# Designing a minibinder against bacterioferritin

The target is bacterioferritin from Gammaproteobacteria: MFFANADPRVLGYLGRALSLEFSAVQQYTTQARLAASWGLAAASERLQAEATEENEHVSRIIGRMLALGVAPNASQLRPVRLGRSLHELLLRDRELELALVQLYGDATRHCARMGDHDNRMFFETLLEEERAHGAELARWIEELEAASAQVVAPERAGGRR

The starting binder is: MSKLEKRIAFIEKVKRELVEGLELSDSQITSELKIADDGKELTININITDGSRVKITATFNDDGTVDVLVEFGLKDEEGYEYSFTLRKKV

Computed backbone of the complex, before any changes:
Amino acid sequence: MFFANADPRVLGYLGRALSLEFSAVQQYTTQARLAASWGLAAASERLQAEATEENEHVSRIIGRMLALGVAPNASQLRPVRLGRSLHELLLRDRELELALVQLYGDATRHCARMGDHDNRMFFETLLEEERAHGAELARWIEELEAASAQVVAPERAGGRR
Amino acid sequence: MSKLEKRIAFIEKVKRELVEGLELSDSQITSELKIADDGKELTININITDGSRVKITATFNDDGTVDVLVEFGLKDEEGYEYSFTLRKKV
Repeated sequence: MFFANADPRVLGYLGRALSLEFSAVQQYTTQARLAASWGLAAASERLQAEATEENEHVSRIIGRMLALGVAPNASQLRPVRLGRSLHELLLRDRELELALVQLYGDATRHCARMGDHDNRMFFETLLEEERAHGAELARWIEELEAASAQVVAPERAGGRR
Repeated sequence: MSKLEKRIAFIEKVKRELVEGLELSDSQITSELKIADDGKELTININITDGSRVKITATFNDDGTVDVLVEFGLKDEEGYEYSFTLRKKV
């Protein structure tokens, strides 16, 4: 079989995951620099930490592809999604995290159906990590929304939290 | 079989395994084979009814290996979203 080490759908999931994870790295890094320019040092540090975590996912996906006998060739990046406030940035991040969760969920279900438990565990671990990240992001969004209900909107250059 | 006929058989086998692994039936795809003038690069373009596209490029090297590039995309987007390569002896 030409695809002896993994079925083509697993290889497709890995390729799409790599594209999304690179896009996440770029988005979080850009947002971290933007938050810093707004004077939001703590938010900038959290966003940069997320970029670092997604870059660890990039490394693991590439390692899995190489172990399966393929090399990544090219990945198309999604446009970076920005906004005028930290709240808007996090709403864009929620969209990207939902896409990652959906992708890893689909990959996990496919591998389970095919009895491919090595790749199932690989994708399931990434799924669990992204679900935890999504939950943390949801809490952060709720905190900002609660704070907005109580105070004047942040200044353009000095968005809060 | 001629060298070209062996090369066509190779890329058609890759296509069959790809389509089978993607769980696609013949009614869900259309495909077109293209052969470079020197016979060293063969390409299959696959259009899928769900709006996705797959392109297989087999490049036959002088050292007896073949590089196979598989590119995945959507028909409503220019370019391909992601791709990977394999090298095999032939």

All structures and binding outcomes here are computer predictions, not measurements.

## Mutant 1

Would L86->F, in the binder's strand 5, be predicted to bind better or worse than its parent, the starting design?

Better, and it becomes the new parent. Leucine rests against target F2 and V70; phenylalanine keeps both and also reaches F3. The larger ring probably fills this hydrophobic patch more fully, enough to offset losses elsewhere, including the salt bridge from binder E23 to target R9.

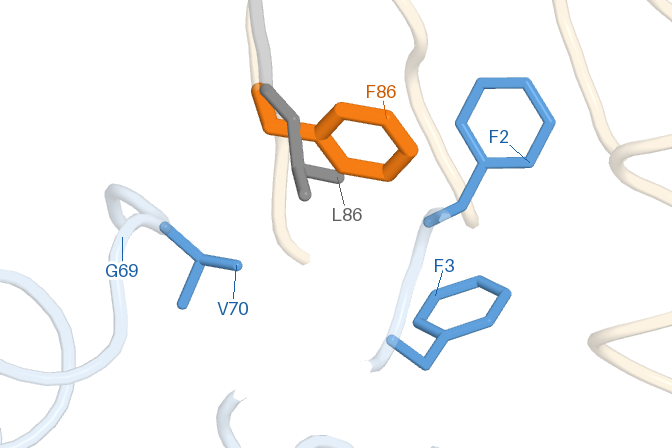
L86->F beside target F2, F3, G69 and V70, with the old side chain gray, the new one orange and target residues blue. Each close-up shows one of several predicted models, with close polar atoms joined by dashes; some don't hold up in repeat predictions, and the text doesn't count them.

## Mutant 2

Does T43->I, in strand 2, make the binder stick better in the model?

No, predicted binding stays roughly where it was, and the parent is kept. Neither side chain makes a lasting contact with the target, which probably explains why losing the hydroxyl matters so little.

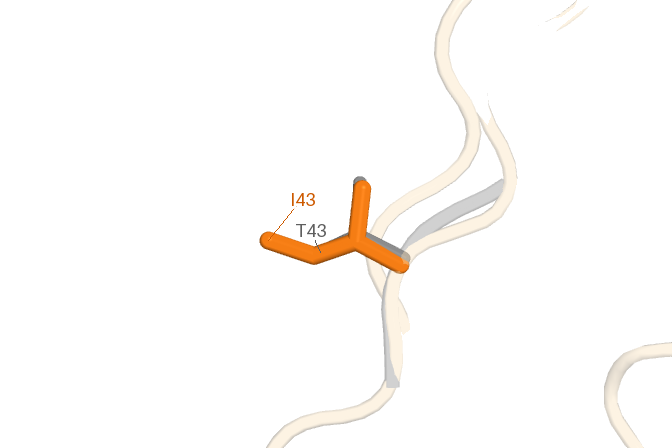
T43->I, with no target residue near enough to be drawn.

## Mutant 3

What is the predicted effect of K13->L and L22->S in helix 1, with F86->S and K88->F in strand 5?

Strongly unfavourable, so the parent stays. In the parent, binder K13 and K88 lie against target F2, L22 against target P8 and R9, and F86 against target F2, F3 and V70. The mutant cannot be placed reliably on the target. The small, polar serines plausibly remove needed hydrophobic surface, but no single mutation can be blamed.

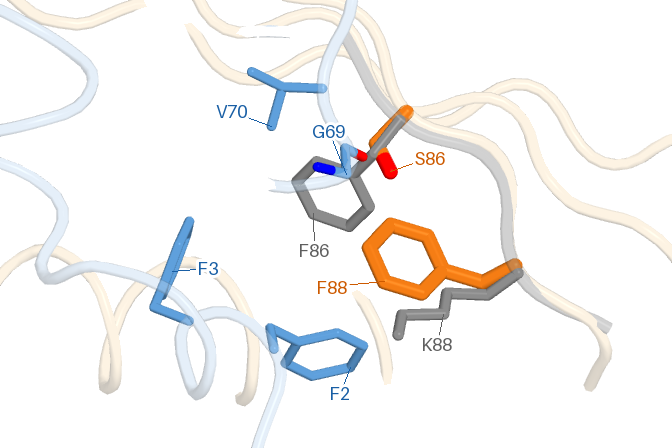
F86->S and K88->F laid onto the parent's pose, near target F2, F3, G69 and V70.

## Mutant 4

Would L69->H, in strand 4, be expected to bind better or worse than the parent?

Far worse, and it is dropped. Leucine touches target N73; histidine keeps that contact and adds a hydrogen bond to it. Meanwhile, binder F72 loses target G12, and binder T85 no longer nestles against target A71. Histidine may disturb the neighbouring strands, though these small changes hardly explain so large a loss.

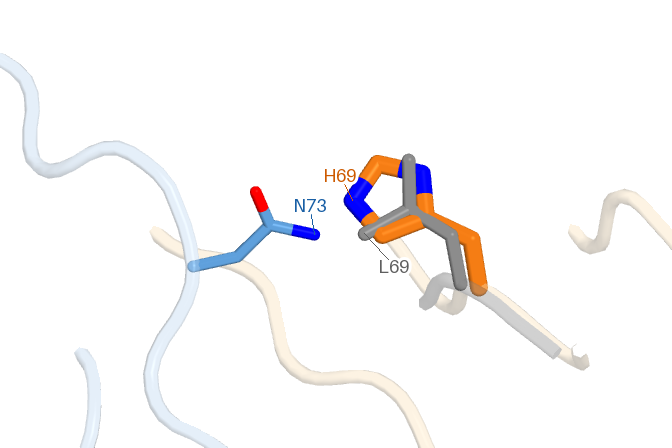
L69->H next to target N73.

## Mutant 5

Do K13->E and L18->F in helix 1, L69->M in strand 4 and F84->W in strand 5 improve predicted binding?

No, they make it much worse, and the parent stays. Binder E13 and M69 only graze target F2 and N73, respectively, where their predecessors sit closely. Binder F18 still meets target F3 and P8. W84 gains target G12 and a hydrogen bond to the backbone of target L11, but gives up F3. Looser packing may outweigh the new bond, although the mutations cannot be separated.

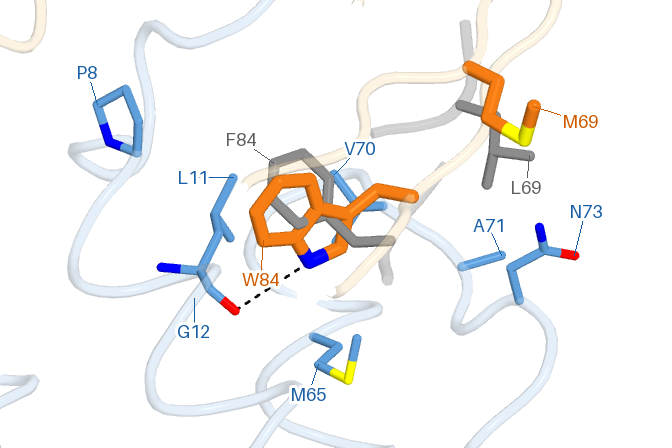
F84->W and L69->M among target L11, G12, V70 and N73.

## Mutant 6

How do E17->W and L18->W, both in helix 1, affect computed binding?

Favourably, and this mutant becomes the parent. Binder E17 contacts target M1, F2 and F3 and hydrogen-bonds to the F2 backbone. W17 gives up M1 and that bond but spreads across target F2, F3, A4, P8 and L11. Binder W18 keeps target P8 and loses F3, while binder F10, K13 and V14 switch from target F2 to F3. The broad nonpolar face of W17 may account for the gain, but neither tryptophan is tested alone.

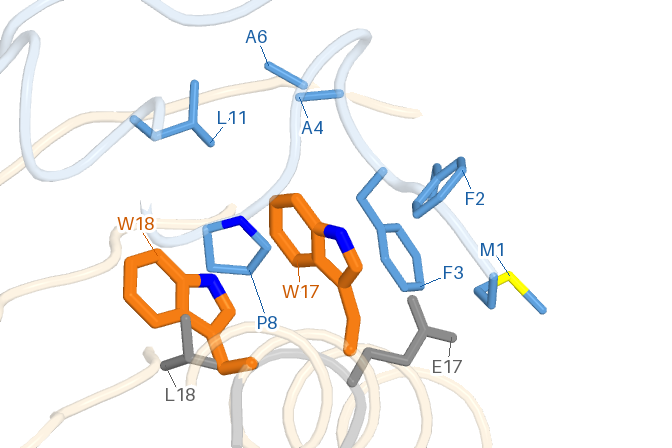
E17->W and L18->W near target M1, F2, F3, A4, P8 and L11.

## Mutant 7

Would W17->I in helix 1, with K88->W in strand 5, be predicted to bind better or worse than the parent?

Far worse, so neither is kept. In place of tryptophan's broad contact, I17 merely brushes target P8. Binder W88 still touches target F3 but lacks lysine's hydrogen bond to its backbone. Binder F10, K13 and V14 also lose F3, suggesting that the helix lets go of the target's N-terminal segment. New backbone bonds along strand 5 apparently cannot compensate.

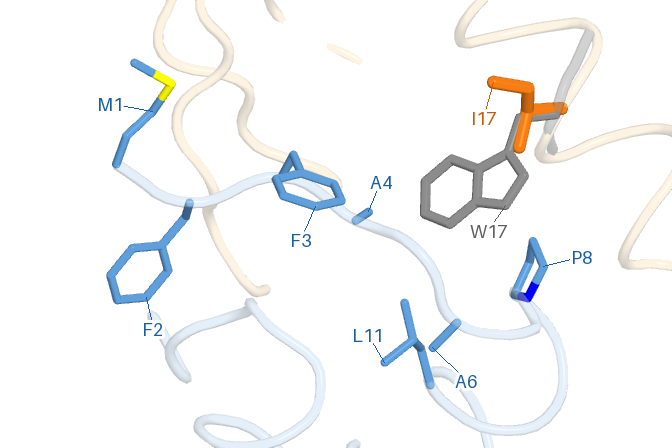
W17->I near target F2, F3, A4, P8 and L11.

## Mutant 8

Does the modelled binder stick better with W17->Y in helix 1, F72->D in strand 4, and Y80->Q and E81->D in strand 5?

No, predicted binding is much worse, and the parent stays. No dependable bound arrangement emerges, so only the old contacts offer clues. Binder F72 and Y80 only skim target R16 and Q76, respectively, whereas W17 covers a wide patch and E81 forms a salt bridge with target R16. A smaller ring and a shorter acid may fall short of those partners, and aspartate at 72 may unsettle its strand.

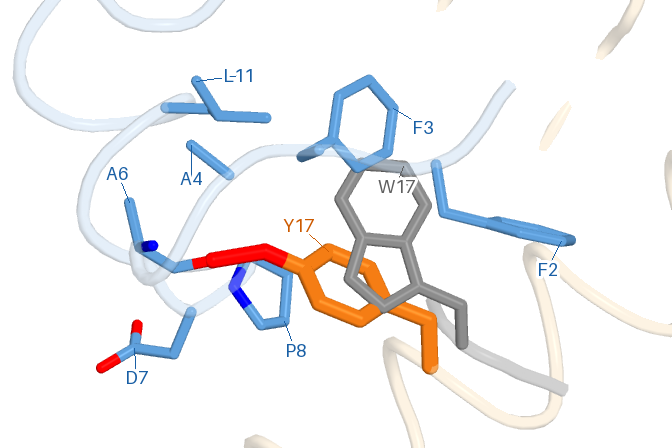
W17->Y near target F2, F3, A4, P8 and L11.

## Mutant 9

What do S83->F and F84->H, neighbours in strand 5, do to predicted binding?

It suffers badly, and both are discarded. In the parent, S83 hydrogen-bonds to target N73 and the A74 backbone, while F84 lies on target L11 and V70. In the mutant the binder shifts, leaving F83 against target Q76 and H84 against target G15, and position 83 loses its backbone pairing with target N73. Bulk at 83, polarity at 84, or both may dislodge the strand.

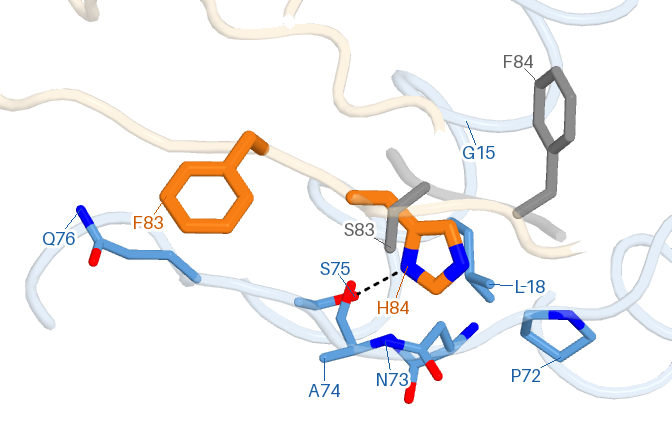
S83->F and F84->H, with the parent laid onto the new pose, near target G15, N73, A74 and Q76.

## Mutant 10

Would F10->I, V14->I, W18->I and G21->V, all in helix 1, be expected to bind better or worse than the parent?

Worse, so the parent stays. The binder repositions: I10 loses target F3, I14 moves from target F3 to F2, and I18 from target P8 to F3. Binder V21 settles against target D7 and P8, where glycine offers little. However, binder W17 loses target A4 and L11, so the rearranged helix may give up more than it gains.

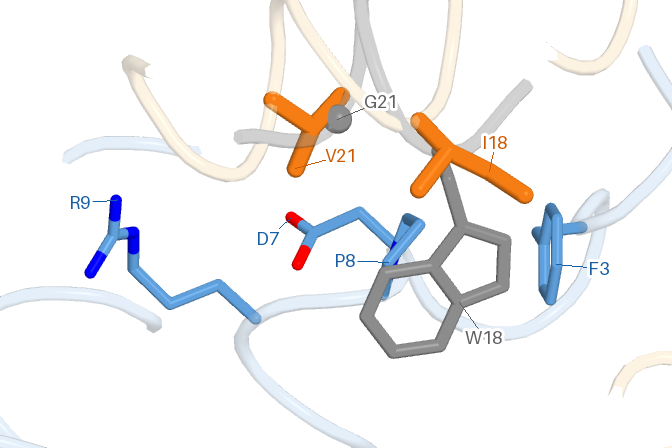
G21->V and W18->I near target F3, D7, P8 and R9.

## Mutant 11

Do W17->E and W18->L in helix 1, V66->I in strand 4 and S83->A in strand 5 improve predicted binding?

Yes, greatly, and this mutant becomes the parent. The binder shifts, with E17 regaining target M1 and its hydrogen bond to the F2 backbone, and L18 again touching target F3 and P8. Binder I66 has no persistent target contact. A83 loses serine's side-chain hydrogen bonds but keeps the backbone pairing with target N73, and its backbone now bonds to target S75.

Because positions 17 and 18 revert, this design differs from mutant 1 only by V66->I and S83->A. That pair therefore accounts for its advantage over mutant 1, though neither is isolated. Alanine may let the strand seat better, and isoleucine may adjust the binder's internal packing.

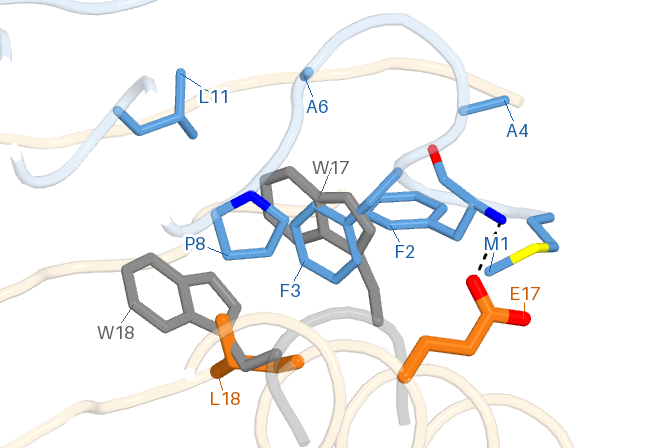
W17->E and W18->L near target M1, F2, F3, P8 and L11.

## Mutant 12

What is the computed effect of E17->D in helix 1 with R87->N in strand 5?

Strongly unfavourable, so the parent stays. Binder D17 still hydrogen-bonds to the backbone of target F2 but, one methylene shorter, no longer packs against that residue. N87 loses the backbone pairing that R87 makes with target G69, and the salt bridge from binder E23 to target R9 also disappears. Either mutation could be responsible.

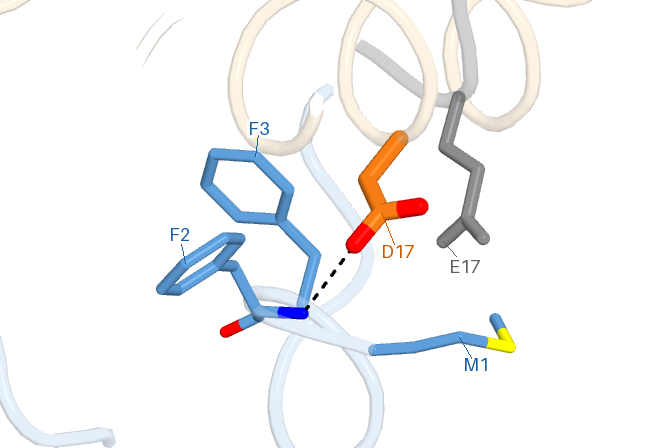
E17->D beside target M1, F2 and F3.

## Mutant 13

Would G21->P in helix 1, E77->P in a loop, and F86->N and K88->M in strand 5 be predicted to bind better or worse than the parent?

Far worse, and none is kept. Binder P21 loses glycine's faint contacts, and P77 touches target R16 without glutamate's salt bridge. N86 trades the ring's contacts with target F2, F3, A6 and L11 for contact with A4 and hydrogen bonds to the M1 and F2 backbone. Binder M88 leaves target F2 for M1. Lost hydrophobic burial and charge pairing are plausible causes, as is backbone strain from the prolines.

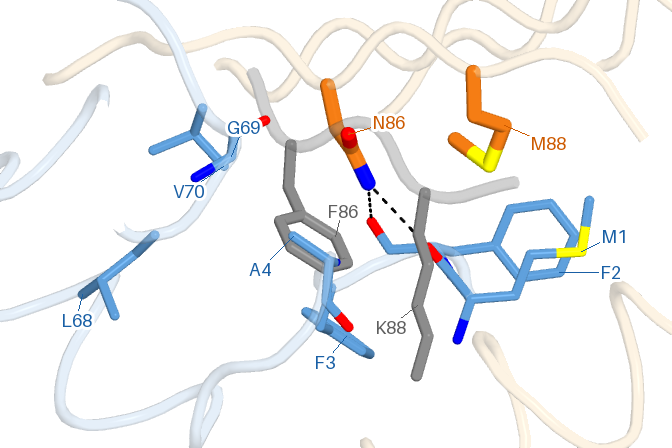
F86->N and K88->M near target M1, F2, F3, A4 and V70.

## Mutant 14

Does the loop mutation E77->F, with Y80->A, A83->Q and R87->L in strand 5, make the binder stick better in the model?

No, predicted binding is much worse, and the parent stays. Binder F77 meets target R16 but cannot form a salt bridge. Y80 spans target Q76, R78 and P79, whereas A80 reaches only R78. Binder Q83 and L87 preserve their backbone hydrogen bonds, so the contacts point tentatively to positions 77 and 80.

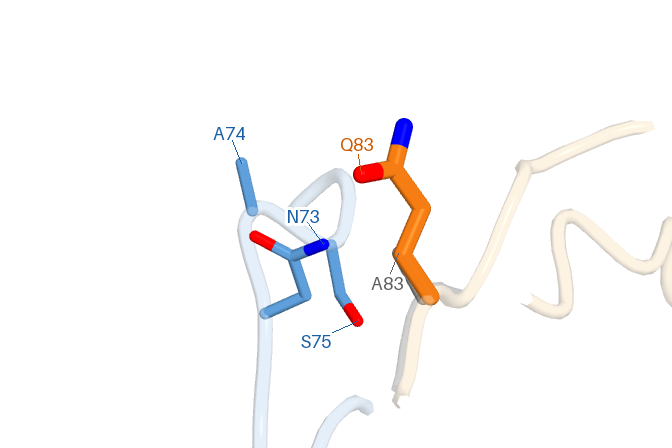
A83->Q beside target N73, A74 and S75.

## Mutant 15

How do F84->R and F86->Q, both in strand 5, affect predicted binding?

Very unfavourably, and both are dropped. In the parent, F84 covers target L11, G12, G15 and V70, and F86 covers target F2, F3, A6 and L11. The mutant has no trustworthy position on the target. Charged and polar side chains are costly to bury, so they probably make poor substitutes on this nonpolar surface.

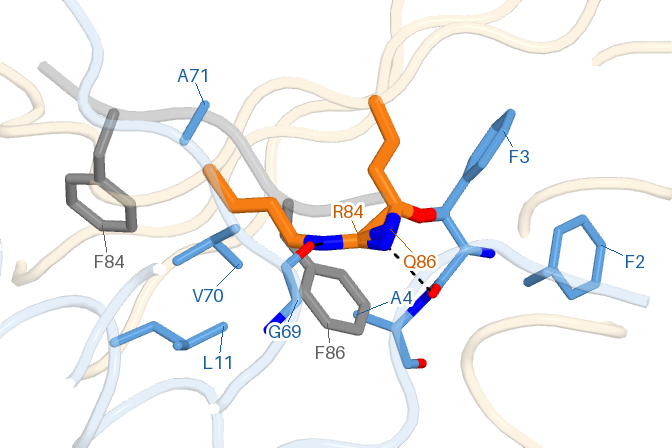
F84->R and F86->Q near target F2, F3, L11 and V70.

## Mutant 16

Would E77->N, in the loop before strand 5, be expected to bind better or worse than the parent?

Far worse, so the parent stays. Binder E77 forms a salt bridge with target R16, while neutral N77 hydrogen-bonds to target Q76 instead. Binder V14, V68 and F72 also lose target F3, F2 and L11, respectively. This lone mutation suggests that the negative charge helps hold the binder in place, consistent with the losses in mutants carrying proline or phenylalanine here.

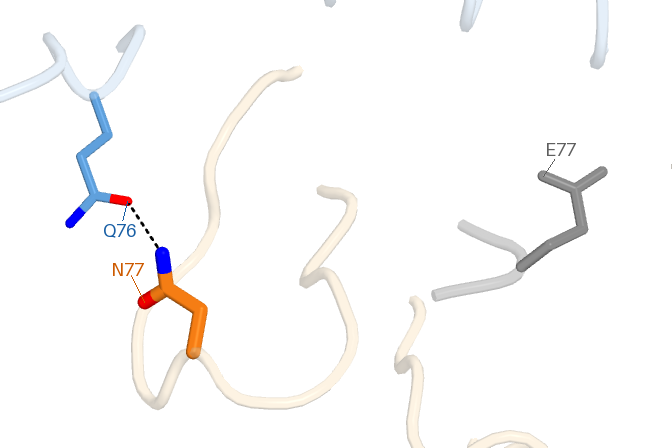
E77->N near target Q76, with the parent laid onto the new pose.

## What the predictions favour

The best design is mutant 11, which carries V66->I, S83->A and L86->F and is predicted to bind far better than the start: MSKLEKRIAFIEKVKRELVEGLELSDSQITSELKIADDGKELTININITDGSRVKITATFNDDGTIDVLVEFGLKDEEGYEYAFTFRKKV

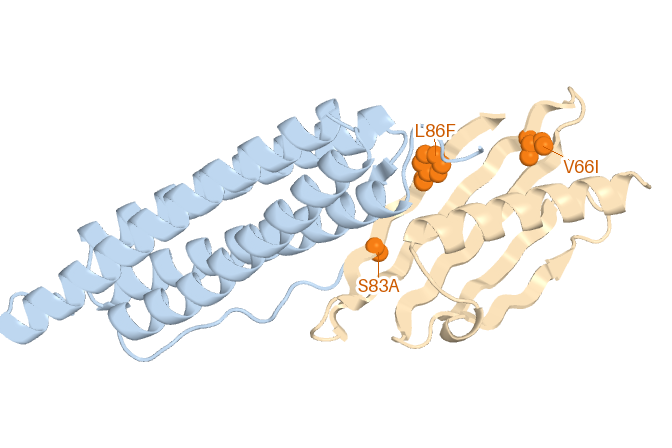
The final complex, with the target pale blue, the binder pale orange and side chains that differ from the start as orange spheres.

The predictions favour a binder whose strand 5 pairs backbone to backbone with the target, through binder positions 81, 83, 85 and 87 and target Q76, N73, A71 and G69. A small residue appears to suit position 83. Aromatic side chains at binder 80, 82, 84 and 86 cover the adjoining surface, with F84 and F86 on the hydrophobic patch around target F2, F3, L11 and V70. At 86, phenylalanine outperforms leucine in a direct comparison.

Helix 1 holds the target's N-terminal segment through binder V14, E17, L18 and L22. Tryptophans at 17 and 18 are a workable alternative, whereas mutants with isoleucine, tyrosine or aspartate at 17 all fare badly, though always alongside other mutations. Acidic side chains meet the target's arginines: binder E23 with R9 and R113, D76 with R78, and E77 with R16.

The predictions argue most directly against histidine at binder 69 and against losing the charge at 77. Less directly, they discourage polar replacements at 84 and 86 and bulk at 83. An added hydrogen bond does not, in these mutants, reliably repay lost packing or a lost salt bridge.